Residue replacements in a minibinder against a dual specificity phosphatase

The target is a dual specificity protein phosphatase family protein from the FCB group.

Target sequence: MDFVLDNIAIGSYEDAVNLSALEDHDITAVLDLTVETSYSLPPSILKLKVPMEDCMPMNHEHIRMALRWLRAVAEERKVLVHCLAGISRSTTMVLCYLYEEHGLSFQDAYTLIKSKRDRVQPHPALLESVQAYYNLTEDWQPTG

Starting binder: QKSKKKEKKEALFKIVEKAQKILKKEYGEEGGDFASSVLVEAIEEFKDSGDFKEAKQFIFEQLKDYLSKENIKALYRIAN

In silico complex, binder last:
């Protein structure tokens, strides 16, 4: 897993089920964005599952709930945001968080995430749904 | 003060973390997800109003139909 901010990391399903890794990184909250996985965590770890299909537009209510949860929880806990591979869905959600809470442009948010986790590649369908969620008219695709 | 506000937010987290354990045992992972979502609403209520008692009461109102009287009492003791 890779920290994008001091309190928010992006990772995979394998990171989320590796209890030693969670402990070593002081992760005490997990946002699970998968439809395809099912697992349990110790009761000391706060968890929310907001299931999102890979390579598909995200539901606006799911975007809203995930961001509300991140805002409420990340102030008080170190959070792992994960999907299956930690490449697309989790990257897209953290991109939204940086845009909304830190005032970064999508490109600056992507550049920050990419600098911490080189493998990130948010899928165009996810990005299209994000742009619709924020009522943006300009098409954006990451560069670099 | 902000120190007291931080302690109150931590208390809300502790209540819900305990509730998550109970609800996961009774209803599976969906029970845990429900507890986690209740925390979001309680934190938002507390940030908007500053009313810790109201935020705490909201948690209990949302969870009471899913918890035994014994578990409600246990959560109440953590909240106080």
């Amino acid at each position: 897993m890779d920290f994008v901010l001091d309190n928010i990391a992006i990772g995979s399903y394998e990171d989320a089920v590796n209890l030693s890794a969670l402990e070593d990184h002081d992760i005490t909250a997990v946002l699970d964005l998968t439809v395809e996985t099912s697992y349990s965590l110790p009761p000391s770890i706060l968890k929310l599952k907001v299931p999102m299909e890979d390579c598909m537009p995200m539901n606006h209510e799911h975007i809203r709930m995930a961001l509300r949860w991140l805002r409420a929880v990340a102030e008080e806990r170190k959070v792992l945001v994960h999907c299956l591979a930690g490449i697309s869905r989790s990257t897209t959600m953290v991109l939204c968080y940086l845009y909304e809470e830190h005032g970064l442009s999508f490109q600056d948010a992507y550049t920050l995430i990419k600098s911490k986790r080189d493998r990130v590649q948010p899928h165009p369908a996810l990005l299209e749904s994000v742009q619709a969620y924020y009522n943006l008219t300009e098409d954006w695709q990451p560069t670099g | 003060q902000k120190s007291k506000k931080k302690e109150k937010k931590e208390a809300l987290f502790k209540i819900v973390e305990k509730a998550q354990k109970i609800l996961k045992k009774e209803y599976g992972e969906e029970g845990g997800d429900f507890a986690s979502s209740v925390l979001v609403e309680a934190i938002e209520e507390f940030k908007d109003s500053g009313d810790f008692k109201e935020a705490k009461q909201f948690i209990f109102e949302q969870l009471k139909d899913y918890l035994s009287k014994e578990n409600i009492k246990a959560l109440y003791r953590i909240a106080n």

All structures and outcomes here are computed predictions, and none has been measured.

The first step makes two replacements in the starting binder, our initial baseline: Lys6Arg and Glu17Lys. The original lysine forms a salt bridge with target Glu76, and the glutamate with target Arg77. When you put both into the binder, predicted affinity falls sharply. Binder Arg6 keeps its bridge, while Lys17 lies against target Ser44 and Leu46 and brings a positive charge close to Arg77. That repulsion is the likeliest cause.

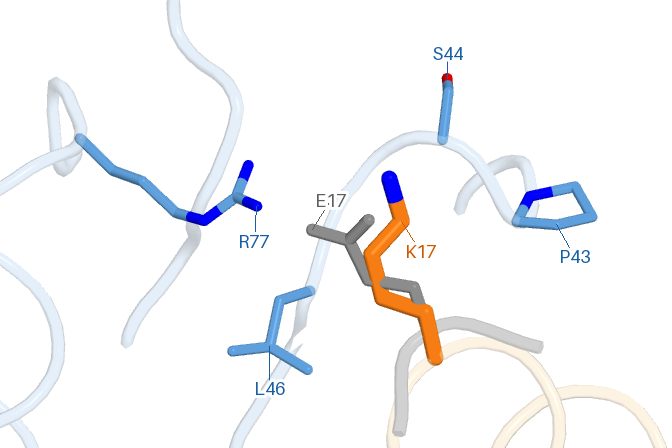
Glu17Lys near target Pro43, Ser44, Leu46 and Arg77, with the old side chain gray, the new one orange and target residues blue. Only one of the repeated predictions is pictured each time, with dashes for its possible hydrogen bonds; the text goes by what most predictions agree on, which may be fewer bonds.

Back on the starting binder, step two combines Phe13Leu, Glu41Lys and Glu44Met. Binder Phe13, on helix 1, nestles among target Leu46, Val73, Glu76 and Arg77. On binder helix 2, Glu41 grazes target Arg68 and Glu44 pairs with it. Predicted affinity goes far down, and the binder cannot be placed reliably. A smaller hydrophobic group and the loss of negative charge beside that arginine could both contribute.

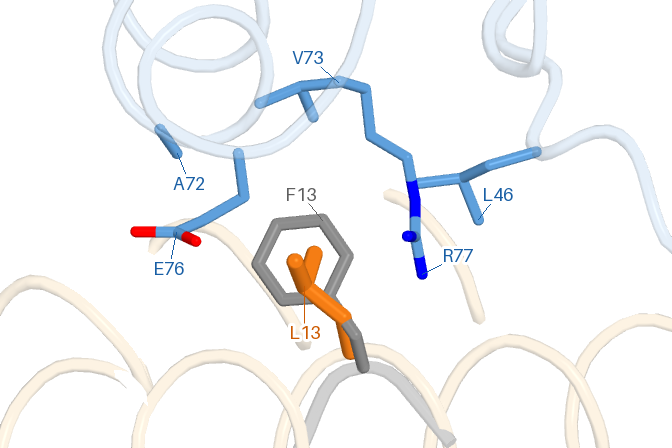
Phe13Leu with target Leu46, Ala72, Val73, Glu76 and Arg77.

Step three brings Lys6Glu, Glu29Tyr and Val40Ala. Binder Lys6 pairs with target Glu76, binder Glu29 hydrogen-bonds to target Ser40 and bridges to target Lys47, and binder Val40 rests on target Arg68 and Trp69. The modelled interface is plausibly much less stable. No dependable arrangement emerges, so charge repulsion and lost packing are only candidate explanations.

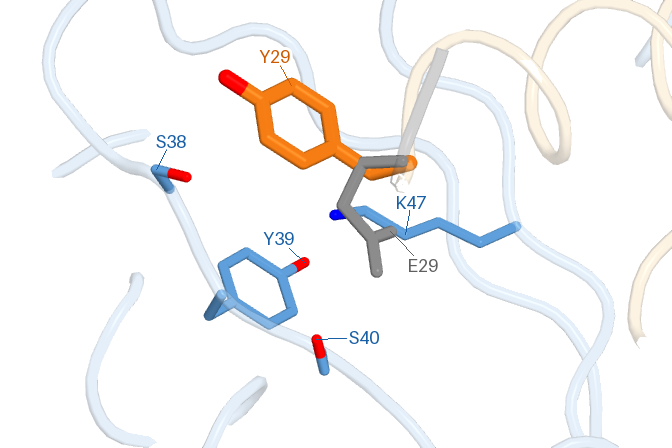
Glu29Tyr with target Ser38, Tyr39, Ser40 and Lys47.

Next come Glu17Gln, Gly32Trp and Asp33Ile. Binder Glu17 pairs with target Arg77, and binder Gly32 just reaches target Lys47. Binder Asp33 lies against target Leu48 and Lys49, hydrogen-bonding to the latter's backbone. The variant is predicted to perform far worse than the baseline. It docks differently, with none of the new residues in steady contact. Bulky side chains may keep helix 2 from settling against the target's strand.

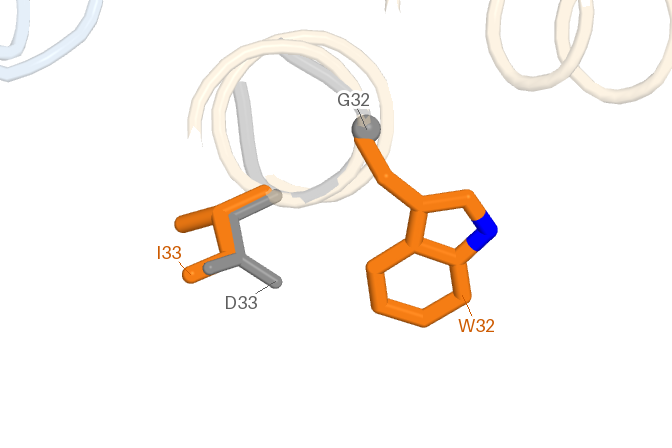
The binder replacements Asp33Ile and Gly32Trp.

Step five tries Gln20Asn, Leu39Thr and Lys47Val. Binder Gln20 hydrogen-bonds to the backbone of target Ile45 and Lys47 and, like binder Leu39, touches target Leu46. The binder's own Lys47 pairs with target Glu75. These replacements severely compromise predicted affinity and leave the docking uncertain. Asparagine may be too short to reach the backbone, though valine also forfeits a salt bridge.

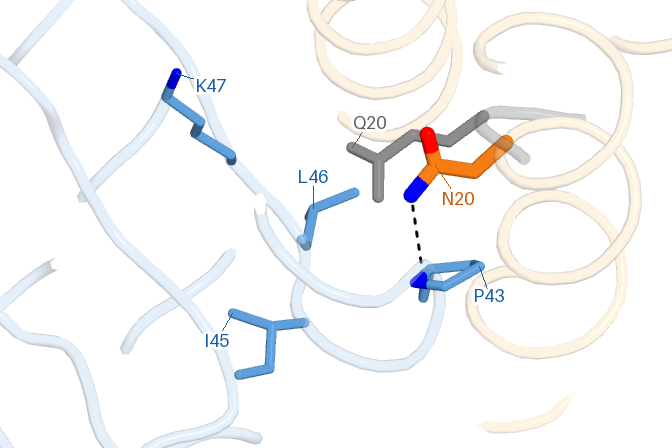
Gln20Asn with target Pro43, Ile45, Leu46 and Lys47.

Step six makes Val16Tyr, Lys24Leu and Ile43Val. The old valine and lysine only brush target Leu46 and Leu41, respectively, and the isoleucine sits on target Ala72. Predicted binding drops steeply, with no trustworthy placement. Such modest original contacts hardly explain the loss, although tyrosine may simply be too large for its spot.

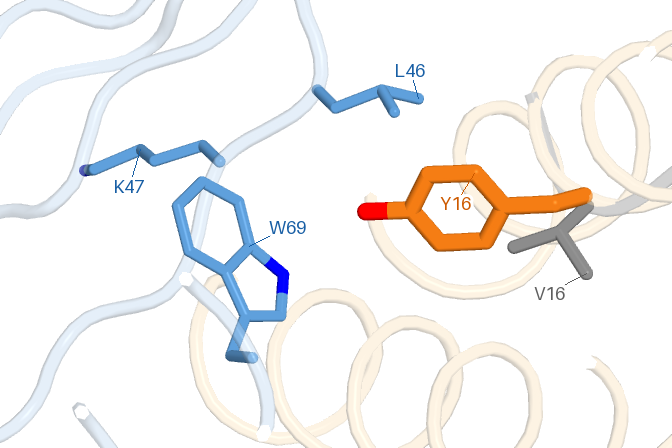
Val16Tyr with target Leu46, Lys47 and Trp69.

Step seven introduces Glu29Leu, Asp33Gln and Leu39Val, all on helix 2. The glutamate engages target Ser40 and Lys47, the aspartate target Leu48 and Lys49, and the leucine target Leu46. With these in the binder, computed affinity falls a long way, and no clear binding mode appears. Removing both carboxylates probably weakens the polar attachment along the strand and its neighbouring loop.

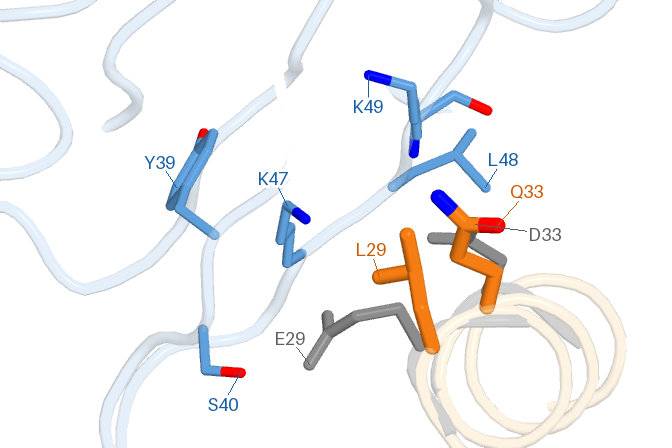
Asp33Gln and Glu29Leu, overlaid on the baseline, with target Tyr39, Ser40, Lys47, Leu48 and Lys49.

Step eight carries Lys21Arg, Leu39Ile and Glu44Phe, at positions that contact target Pro43, Leu46 and Arg68, respectively. Predicted affinity goes down. Binder Arg21 still covers the proline, but Ile39 only skims target Leu46, Trp69 and Val73. Binder Phe44 leans on target Arg68 and Ala72, and binder Ser36 gains a backbone hydrogen bond with target Trp69. These gains apparently fail to repay the salt bridges lost at binder positions 44 and 6.

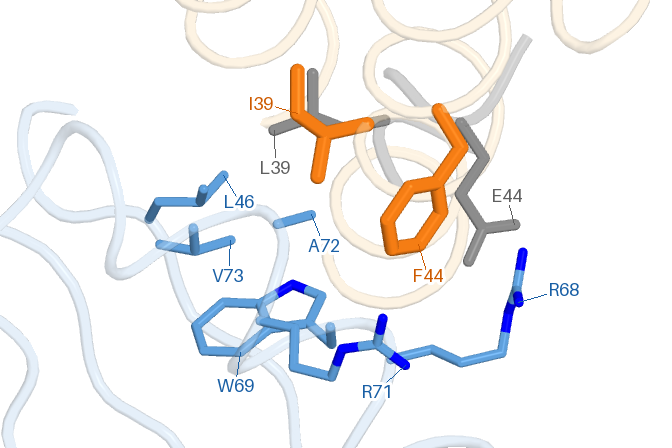
Glu44Phe and Leu39Ile with target Leu46, Arg68, Trp69, Ala72 and Val73.

Step nine tests Phe13Arg, Asp33Tyr and Ser36Trp. Binder Phe13 covers the patch around target Leu46 and Val73, and binder Asp33 holds the backbone of target Lys49. Binder Ser36 touches target Leu48 and hydrogen-bonds to target Trp69 and the backbone of target Lys47. In the prediction, this variant fares far worse than the baseline and finds no convincing position. Tryptophan probably cannot fit where serine does, and the other replacements may add to the damage.

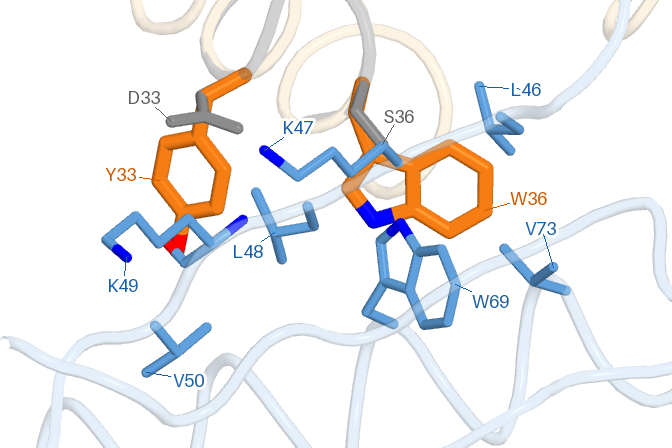
Asp33Tyr and Ser36Trp, overlaid on the baseline, with target Leu46 through Val50, Trp69 and Val73.

Step ten alters helix 1 with Glu10Met, Phe13Leu and Lys21Glu. The glutamate bridges to target Arg77 while sitting near the like-charged Glu76, the phenylalanine spans target Leu46, Val73, Glu76 and Arg77, and the lysine meets target Pro43. The predicted interface is plausibly less stable. Binder Met10 touches target Glu76, binder Leu13 reaches only target Glu76 and Arg77, and binder Glu21 stays on the proline. Thinner packing and the salt bridges lost at binder positions 6 and 10 may share the blame.

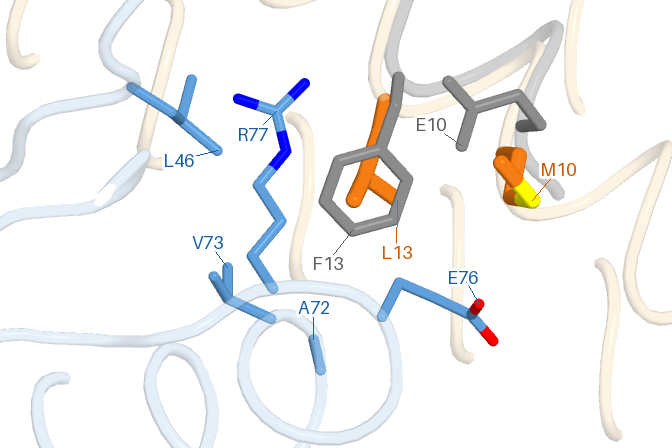
Phe13Leu and Glu10Met with target Leu46, Ala72, Val73, Glu76 and Arg77.

Step eleven makes Asp33Glu, Ile43Val and Glu44Asp, whose original residues contact target Leu48 and Lys49, Ala72, and Arg68, respectively. The set badly compromises expected affinity, and the binder's placement becomes unreliable. Every charge is preserved and each side chain changes by just one carbon, which suggests that reach matters at one or more of these positions.

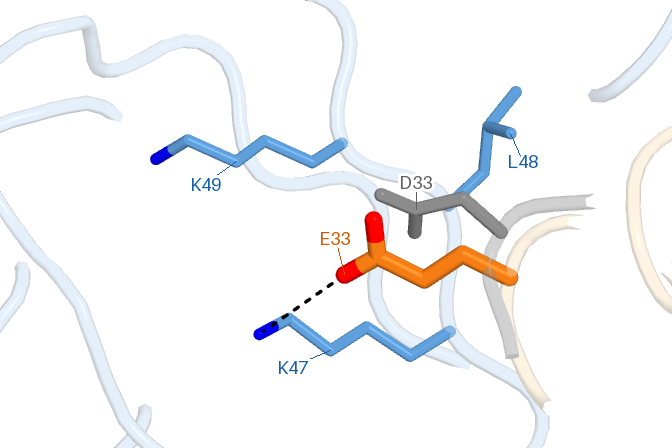
Asp33Glu with target Lys47, Leu48 and Lys49.

Step twelve applies Glu17Leu and Val40Ile, still to the starting binder. The glutamate pairs with target Arg77, and the valine rests on target Arg68 and Trp69. Predicted binding rises, and this variant becomes the baseline. Binder Leu17 now lies against target Leu46, which binder Phe13 and Leu39 relinquish, while binder Asp33 slips off target Leu48. Binder Ile40 keeps the valine's partners. Extra buried hydrocarbon plausibly outweighs the lost salt bridge, though neither replacement can be credited alone.

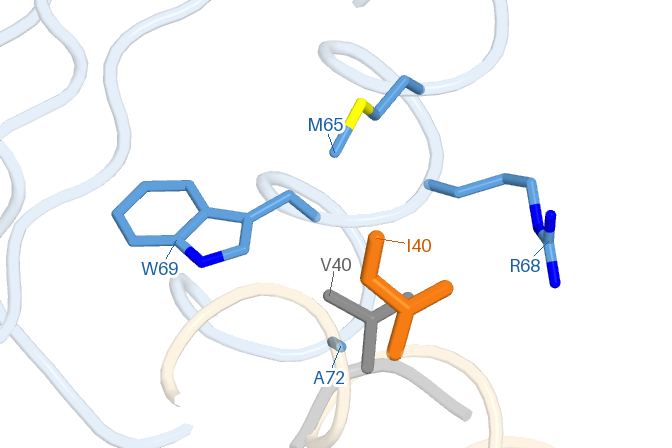
Val40Ile with target Met65, Arg68, Trp69 and Ala72.

Step thirteen adds Phe13Leu and Glu41Ala to that baseline, where the phenylalanine contacts target Val73, Glu76 and Arg77 and the glutamate grazes target Arg68. When you put these in, predicted affinity falls, so neither is kept. Binder Leu13 retains target Glu76 and Arg77 but misses Val73, and binder Ala41 makes no lasting contact. Either reduced packing or less negative charge near target Arg68 could be responsible.

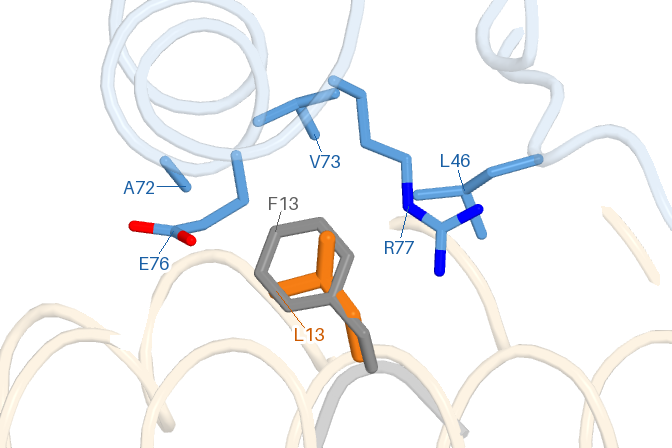
Phe13Leu with target Leu46, Ala72, Val73, Glu76 and Arg77.

Step fourteen combines Lys9Arg, Phe13Leu and Ile43Met. Binder Lys9 bridges to target Glu75 and Glu76, the phenylalanine sits as just described, and binder Ile43 covers target Ala72. Predicted affinity goes up, and all three replacements join the baseline. Binder Arg9 and Met43 keep their predecessors' partners, while Leu13 now reaches target Leu46 as well as Glu76 and Arg77. Binder Leu17 spreads onto target Ser44 and Ile45, and binder Leu39 meets target Ala72. Since Phe13Leu also appears in losing variants, its value probably depends on its neighbours, which here may let the helices settle more snugly.

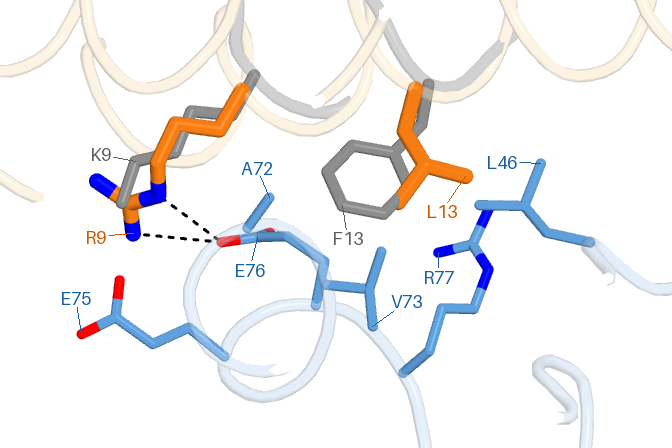
Phe13Leu and Lys9Arg with target Leu46, Ala72, Val73, Glu75, Glu76 and Arg77.

Step fifteen tries Asp33Asn and Glu54Ala. The aspartate touches target Lys49 and hydrogen-bonds to its backbone, whereas the glutamate, on helix 3, has no steady partner on the target. The computed interface is plausibly far less stable, with no well-defined docking. Suspicion falls on Asp33Asn, since a neutral amide is a weaker hydrogen-bond acceptor than a carboxylate and lacks its attraction to nearby lysines.

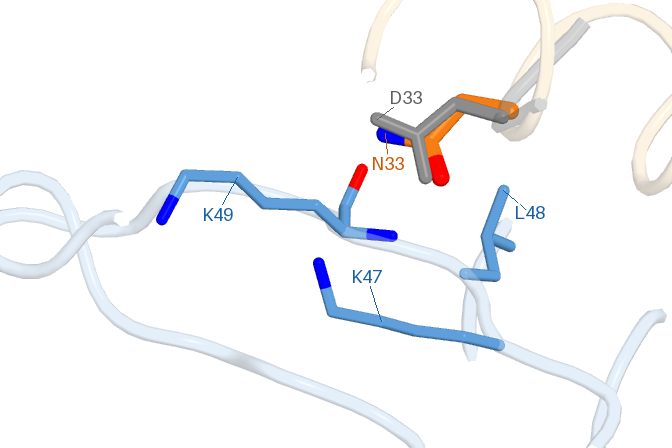
Asp33Asn, overlaid on the baseline, with target Lys47, Leu48 and Lys49.

From the same baseline, step sixteen pairs Asp33Asn with Leu39Ile. The aspartate holds target Lys49, and the leucine touches target Ala72. The variant is predicted to do far worse than the baseline and again cannot be positioned with confidence. Leu39Ile was compatible with docking in step eight, so the case against asparagine strengthens, although it is never tested alone.

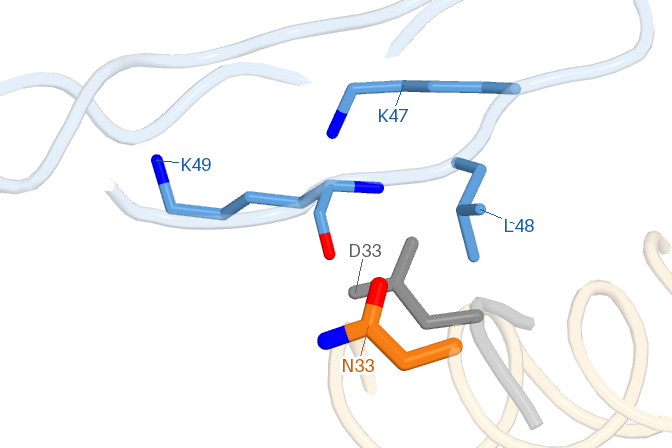
Asp33Asn, superposed on the baseline, beside target Lys47, Leu48 and Lys49.

Step seventeen brings Lys21Glu, Glu41Ile and Lys69Glu. Binder Lys21 rests on target Pro43, binder Glu41 brushes target Arg68, and binder Lys69, on helix 4, makes no steady target contact. Together they heavily compromise predicted affinity. The binder docks another way, with its Ile41 on target Leu48 and Val50 and neither new glutamate engaged. The added hydrophobic patch and more negative charge may favor this rearrangement, but the contacts do not settle the cause.

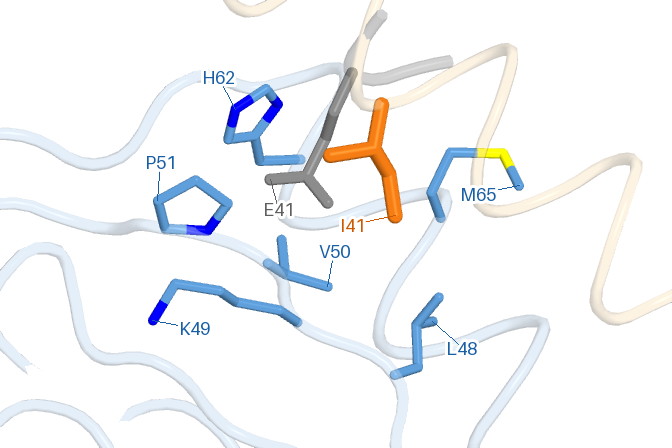
Glu41Ile, with the baseline binder overlaid, near target Leu48, Lys49, Val50, Pro51, His62 and Met65.

The best design overall comes from step fourteen. It carries Lys9Arg, Phe13Leu, Glu17Leu, Val40Ile and Ile43Met, has a confidently modelled interface, and is predicted to bind better than the start.

Final binder: QKSKKKEKREALLKIVLKAQKILKKEYGEEGGDFASSVLIEAMEEFKDSGDFKEAKQFIFEQLKDYLSKENIKALYRIAN

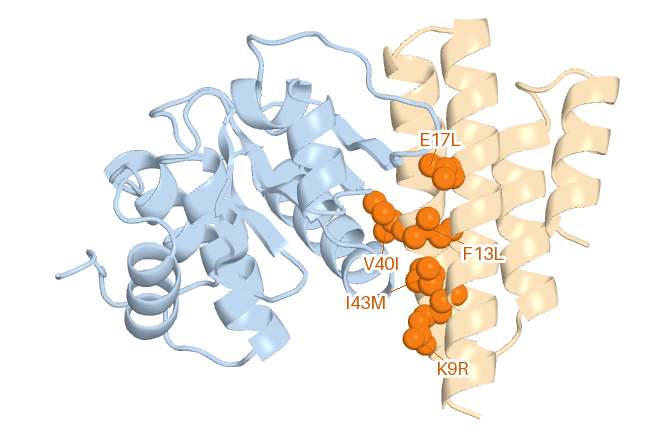
The final complex, with the target pale blue, the binder pale orange and side chains that differ from the start as orange spheres.

For this target, the predictions favor two helices with a hydrophobic centre and well-matched polar edges. In the centre, leucines at binder positions 13 and 17 cover target Leu46, binder Ile40 lies on target Arg68 and Trp69, and binder Leu39 and Met43 meet target Ala72. These gains come in combinations, and leucine at position 13 is favored only in the company of binder Arg9 and Met43.

Along the target's strand and adjoining loop, the predictions favor keeping binder Gln20, Asp33 and Ser36 for their hydrogen bonds to the backbone, and binder Glu29 for target Ser40 and Lys47. The evidence is strongest for the aspartate, since every variant lacking it fares far worse. Along the target's helix, they favor complementary charges: basic residues at binder positions 6, 9 and 47 facing target Glu75 and Glu76, and glutamates at binder positions 10 and 44 facing target Arg77 and Arg68. With the caution that replacements were always tried in groups, they argue against a positive charge beside target Arg77, bulky aromatics against the strand, and shorter side chains at binder positions 20, 39, 40, 43 and 44.